Designing a minibinder against prefoldin subunit 6

The surface this binder covers is formed by two helical stretches of prefoldin subunit 6 from Bursaphelenchus, one near each end of the chain. It is a hydrophobic strip bordered by charged and polar side chains, many of them arginines. All the structures and binding outcomes here are computed predictions, and none has been measured.

Target sequence: MSEVQEFEAKLRKAFHDLALKTSQTNDQLEEVRYTKNLMEQNIKVAEIAKEEVGKLEPERDVYHSIGRIFVYRKHDEEINDQQKDIENYKKKIEDLEKQKEYLTKSLNDAQTNLREMVQQSRTEKA

Starting binder, 64 residues: SAEEVREELQEAVEEALEEGTPEDAFDKLLEMREKMKESGELTEEILEVFYDFIIELVDMFVGQ

Co-folded model of the target and the binder:
């Protein structure tokens, strides 16, 4: 009797824990998706800015706003800064993809563990 | 009979899922199992039916 009651309590706890983990993991995955989309937008904006500066003659300087004033920047410096930003955004996207894979696997593993717990109980009763 | 219990559990699970979550349906299954255990009606055949539904609910959490 107490073994059956102990198993039922463990199963109920495991089911509750899976439900909580699923909710938390889905929230985290949504945050990953949102941040990835933001990084992709930032890349598009940086690529457009790079293209527009590239249409200017190489000797032309570009102005960069800092607060109330425009500051002089060399054509090469602006293009290099935009390219560096793009590379940083791409690295963040790569890290976010790894995080997504980890979260997905962790949730699938938790579900598999609960399924195996239930299956083991059936086998031992047979 | 185990077939009658399966039909009753199917209806209860579908109702609980329609208005709630897989966890709500799991709670309902445990409630029904406990009632049948207390009344002495919980045979091994009927217990297998409960396990079938429990596994089905576990599969729903990740998929949707």

Binder residues are given by position, while names such as F15 always belong to the target. The binder's second helix lies along E8, R12 and H16, and its third runs past Q111, R115, V118 and R122, with L11 and F15 between them. Each design is made from, and compared with, the best so far, called the working design.

The first design alters the end of the third helix: V to E at position 58, D to W at 59 and V to T at 62. Valine 58 packs against F15, L114 and R115, the aspartate pairs with R115, and valine 62 rests on L107 and Q111. Predicted binding is reduced, and no reliable pose emerges. Burying a charge while removing a salt bridge is a plausible cause, and the starting design stays.

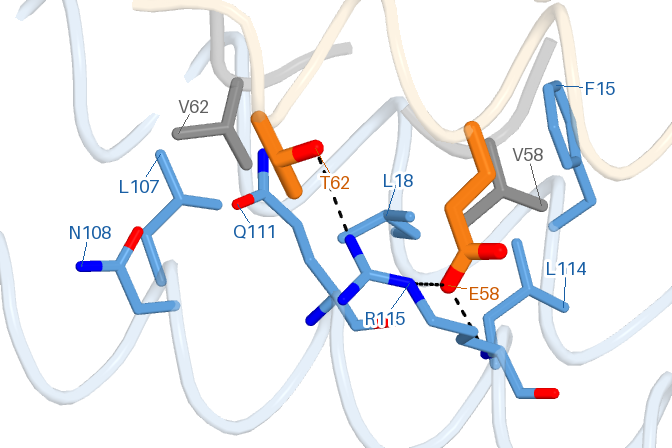
V to E at position 58 and V to T at 62 near F15, L107 and L114, with old side chains gray, new ones orange and target residues blue. Throughout, dashed lines are the polar contacts of just the one model drawn; the discussion ignores those that don't recur across predictions.

Next come P to L at position 22, which grazes F15, and D to E at 27, which forms a salt bridge with R12. This design is predicted to bind better and becomes the working design. Both contacts are much as before, and position 55 now reaches R115. The longer acid may meet R12 more comfortably, but the contacts do not settle it.

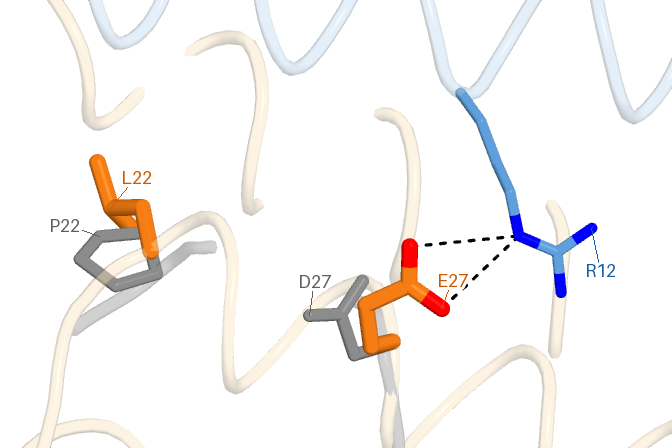
D to E at position 27 and P to L at 22, with R12.

M to A at position 60, barely in contact with Q111, is paired with F to V at 61, where the ring covers F15, L18, A19 and T22. Predicted binding is unchanged, and neither is kept. Valine holds only L18 and A19, while position 62 picks up L18, perhaps compensating.

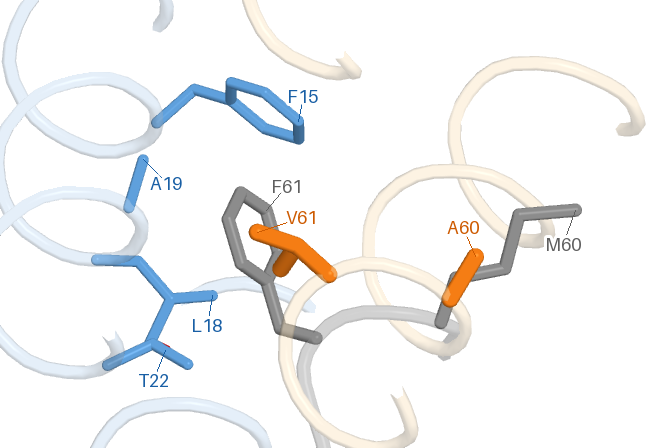
F to V at position 61 and M to A at 60, with F15, L18, A19 and T22.

The following design has Y to L at position 51, which lies on V118 and R122, and V to I at 58, in the patch around F15 and L114. Predicted affinity rises, and both carry forward. Leucine retains only R122, and isoleucine keeps the valine's partners. Its extra carbon may fill the patch better, though neither substitution is tested alone.

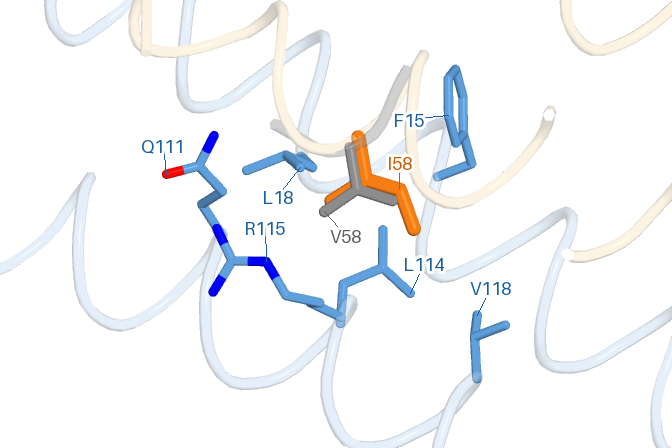
V to I at position 58, among F15, L114, R115 and V118.

Three hydrophobic positions then change together: F to M at 26 (on L11, R12 and F15), I to L at 55 (on R115, V118 and Q119) and F to V at 61 (on F15, L18, A19 and T22). The design ranks higher and takes over. Methionine gives up R12 and valine gives up T22, while leucine keeps the same partners. Positions 22 and 30 now pack on F15 and R12 respectively, so shedding the rings may let the helices settle closer.

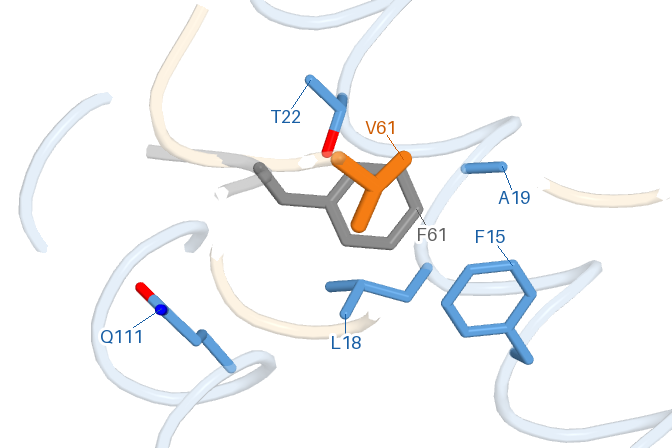
F to V at position 61, beside F15, L18, A19 and T22.

Now L to H at position 22, on F15, joins L to Y at 51, on R122, and M to A at 60, which has no lasting target contact. Predicted binding is improved, and all three enter the working design. Histidine stays on F15 and alanine remains clear of the target. The restored tyrosine spans F7, V118 and R122 and hydrogen-bonds to S121, making it the likeliest contributor.

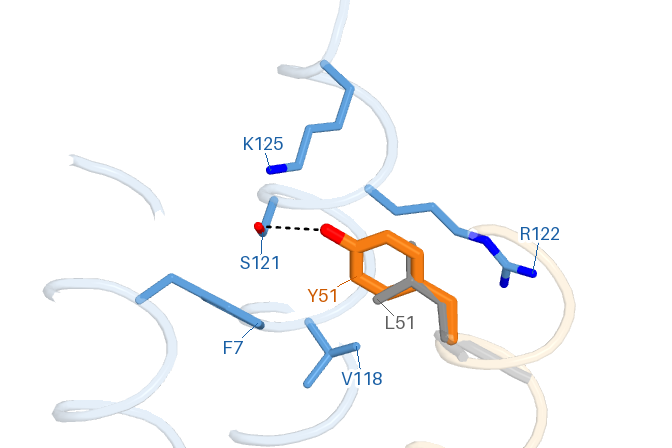
L to Y at position 51, with F7, V118, S121 and R122.

M to Q at position 26, packed against L11 and F15, comes with D to L at 52, a salt-bridge partner of R122. Predicted affinity falls sharply, with no dependable pose, and both are dropped. An amide on the hydrophobic strip and a leucine facing arginine could each be costly.

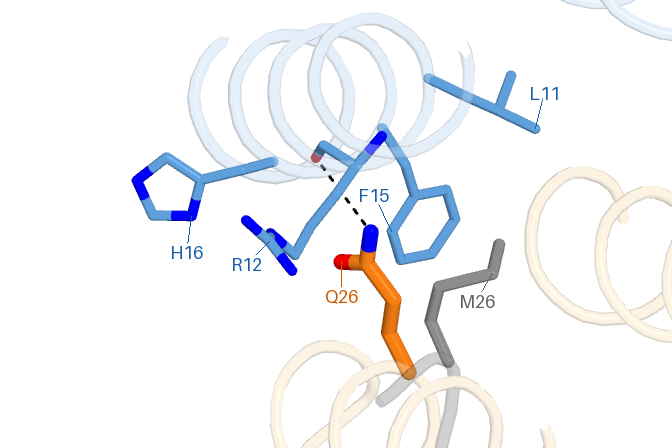
M to Q at position 26, near L11, R12 and F15.

The next substitutions are L to Q at position 30, E to I at 48 and Q to T at 64. The leucine packs on E8, L11 and R12, the glutamate pairs with R122, and the glutamine, in the tail, brushes N26. This design is predicted to bind much worse and is set aside. Glutamine 30 hydrogen-bonds to R12, but isoleucine hardly reaches R122 and threonine makes no stable contact. The salt bridges from positions 48 and 27 both vanish, which probably accounts for much of the loss.

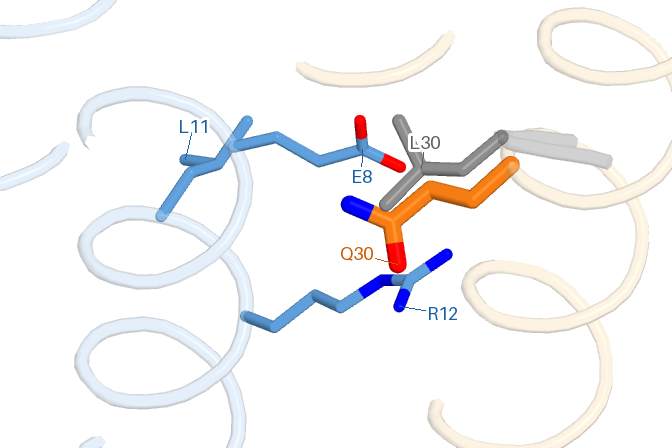
L to Q at position 30, with E8, L11 and R12.

Another design takes R to F at position 33 and D to N at 52, which pair with E8 and R122 respectively, plus Q to L at 64, lightly touching N26. Predicted affinity holds level, so the working design stands. Phenylalanine packs on V4 and E8, asparagine hydrogen-bonds to R122, and leucine stays off the target. The new contacts seem to offset the lost salt bridges.

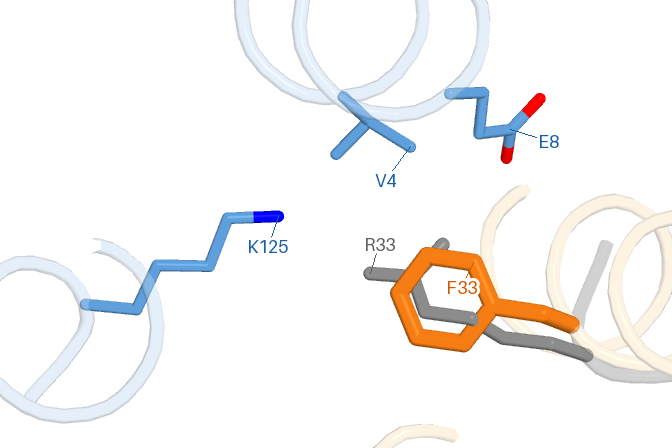
R to F at position 33, with V4, E8 and K125.

At the rim, K to R at position 37, which just reaches V4, accompanies L to E at 47, which has no regular partner. The design ranks about the same and is not adopted. Arginine packs on V4 and pairs with E8, and glutamate grazes K125. Such peripheral contacts probably add little because water competes for them.

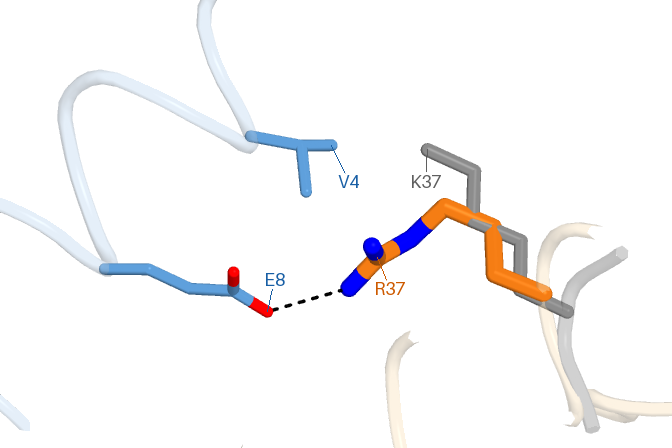
K to R at position 37, beside V4 and E8.

L to E at position 47 is tried again, now with E to D at 48, the acid against R122. Predicted binding is unchanged, and neither carries forward. Glutamate 47 forms a salt bridge with K125, to no evident benefit. Aspartate loses the packing on R122 but keeps the salt bridge and backbone hydrogen bond, suggesting that charge matters more than length here.

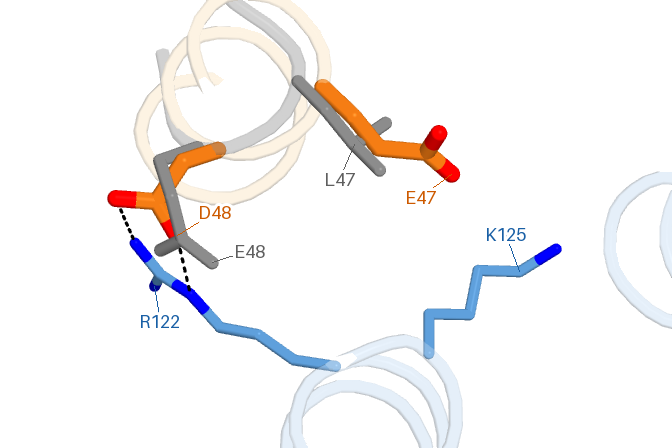
E to D at position 48 and L to E at 47, with R122 and K125.

Then come E to M at position 27, the partner of R12; L to E at 30, on E8, L11 and R12; and Y to F at 51, whose contacts include the hydrogen bond to S121. The design ranks far lower, lacks a credible pose and is discarded. It removes a salt bridge and a hydroxyl and puts an acid beside E8, any of which might contribute.

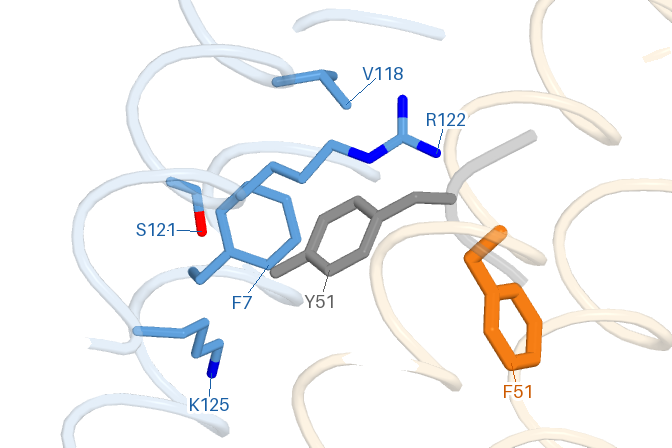
Y to F at position 51, laid onto the earlier design's pose, with F7, V118, S121 and R122.

L to F at position 30, over E8, L11 and R12, is combined with E to D at 48, on R122, and L to M at 57, on F15. Predicted affinity is about the same, leaving the working design in place. Each new side chain keeps its predecessor's partners, so these sites appear to accept similar chemistry in a different shape.

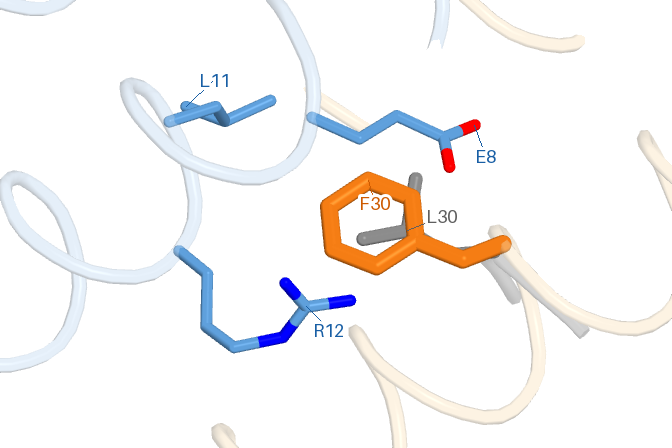
L to F at position 30, against E8, L11 and R12.

M to Y at position 36, which makes no consistent target contact, goes with E to D at 48, opposite R122. Predicted binding does not shift, and neither is retained. The tyrosine also misses the target and aspartate keeps the salt bridge, so the interface has little reason to respond.

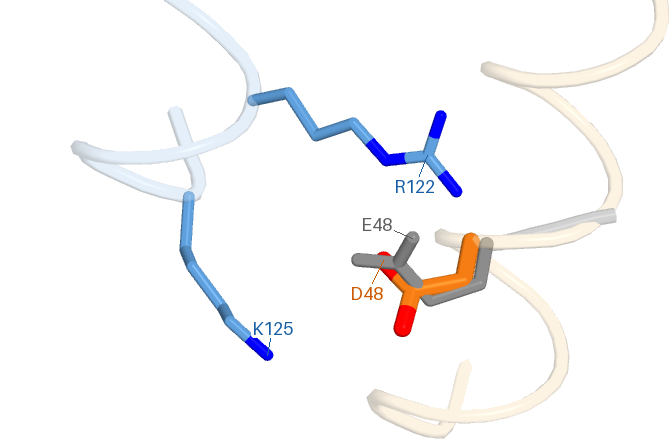
E to D at position 48, with R122 and K125.

Along the second helix, the next design has E to N at position 27 (paired with R12), L to A at 30 (on E8, L11 and R12) and K to Y at 37 (grazing V4). It ranks level with the working design, which stays. Asparagine hydrogen-bonds to R12, alanine barely meets E8, and tyrosine packs on V4. Apparently neither the charge at 27 nor bulk at 30 is essential, although the tyrosine may mask a loss.

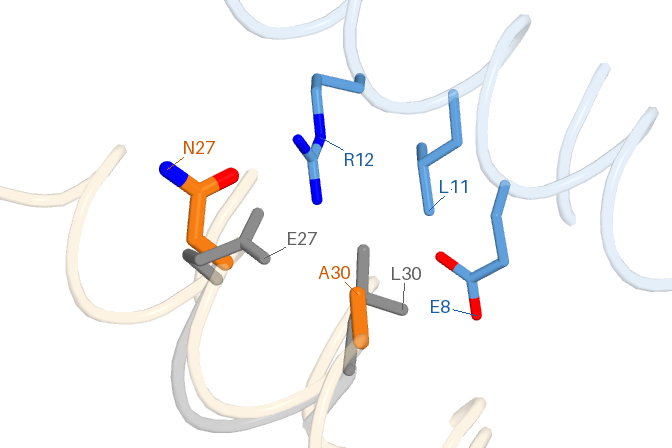
L to A at position 30 and E to N at 27, with E8, L11 and R12.

L to M at position 57, on F15, returns alongside V to H at 62, which sits against L18, L107 and Q111. Predicted binding is reduced, and the pair is dropped. Histidine gains a hydrogen bond to N108 but loses L18. Since methionine 57 was tolerated earlier, the polar ring at 62 is the likelier cause.

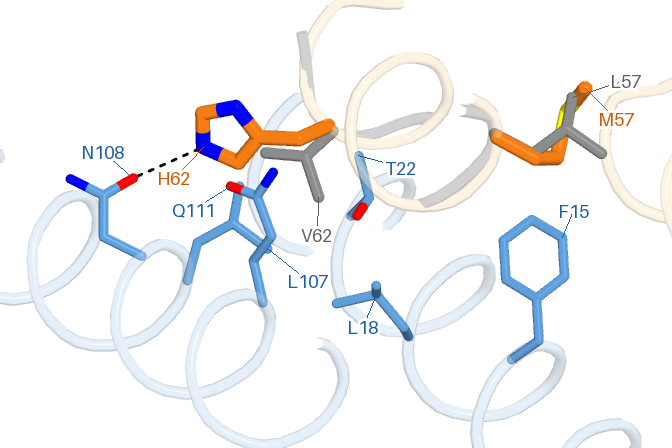
V to H at position 62 and L to M at 57, with F15, L18, L107 and N108.

K to W at position 37, at the fringe near V4, comes with V to M at 61, on F15, L18 and A19. Predicted affinity is unchanged, and the working design is kept. Tryptophan packs on S2 and V4, and methionine matches the valine's contacts, while position 57 loses F15. Extra bulk seems to buy little at either site.

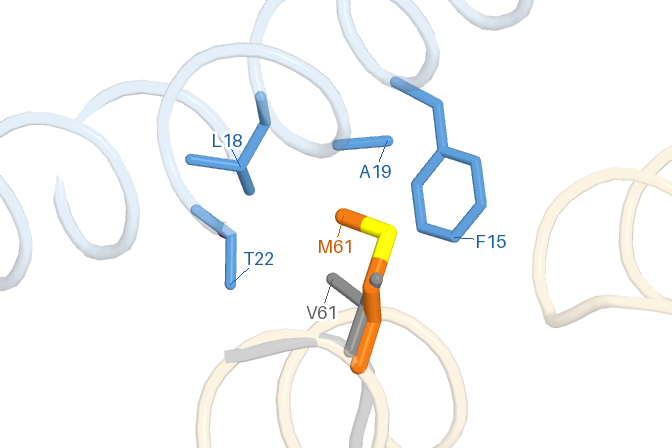
V to M at position 61, with F15, L18 and A19.

H to W at position 22 and L to M at 57, both on F15, are joined by Y to D at 51, which spans F7, V118, S121 and R122. This design is predicted to bind worse and is not kept. Tryptophan and methionine stay on F15, but aspartate retains only R122. Losing the ring's packing and its hydrogen bond is the probable explanation.

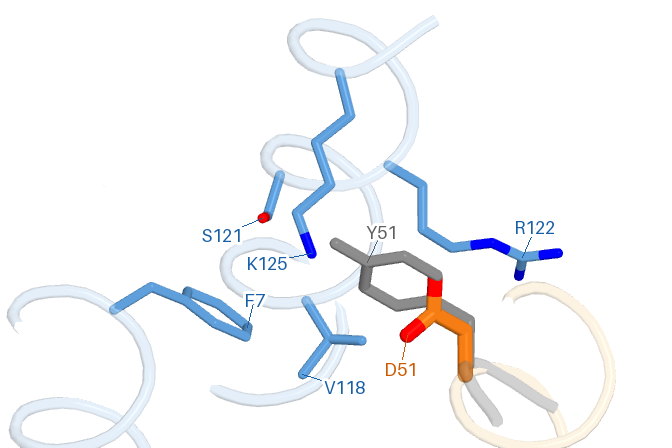
Y to D at position 51, with F7, V118, S121 and R122.

The best design overall is therefore the sixth, which has a confidently modelled interface and ranks far higher than the start. It carries histidine 22, methionine 26, glutamate 27, leucine 55, isoleucine 58, alanine 60 and valine 61, with the original tyrosine back at 51.

Final sequence: SAEEVREELQEAVEEALEEGTHEDAMEKLLEMREKMKESGELTEEILEVFYDFILELIDAVVGQ

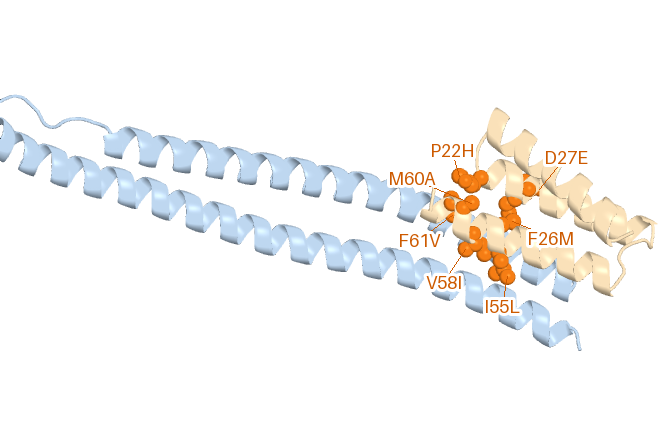
The final complex, with the target pale blue, the binder pale orange and side chains that differ from the start as orange spheres.

For this target, the predictions favor medium-sized hydrophobic side chains along the strip of L11, F15, L18, L114 and V118, supplied by binder positions 26, 54, 55, 57, 58, 61 and 62. Tyrosine suits position 51, where it can both pack and hydrogen-bond to S121. The flanking arginines are best met by acids, at 27 for R12, 59 for R115, and 48 and 52 for R122, though asparagine is tolerated at 27 or 52. Position 30 accepts nonpolar residues from alanine to phenylalanine, and added contacts from 37 and 47 bring no predicted gain.

The things to avoid, all inferred from combined substitutions, are polar or charged side chains at 26, 30, 58 and 62, an acid at 51, and hydrophobic replacements for the acids that face the arginines.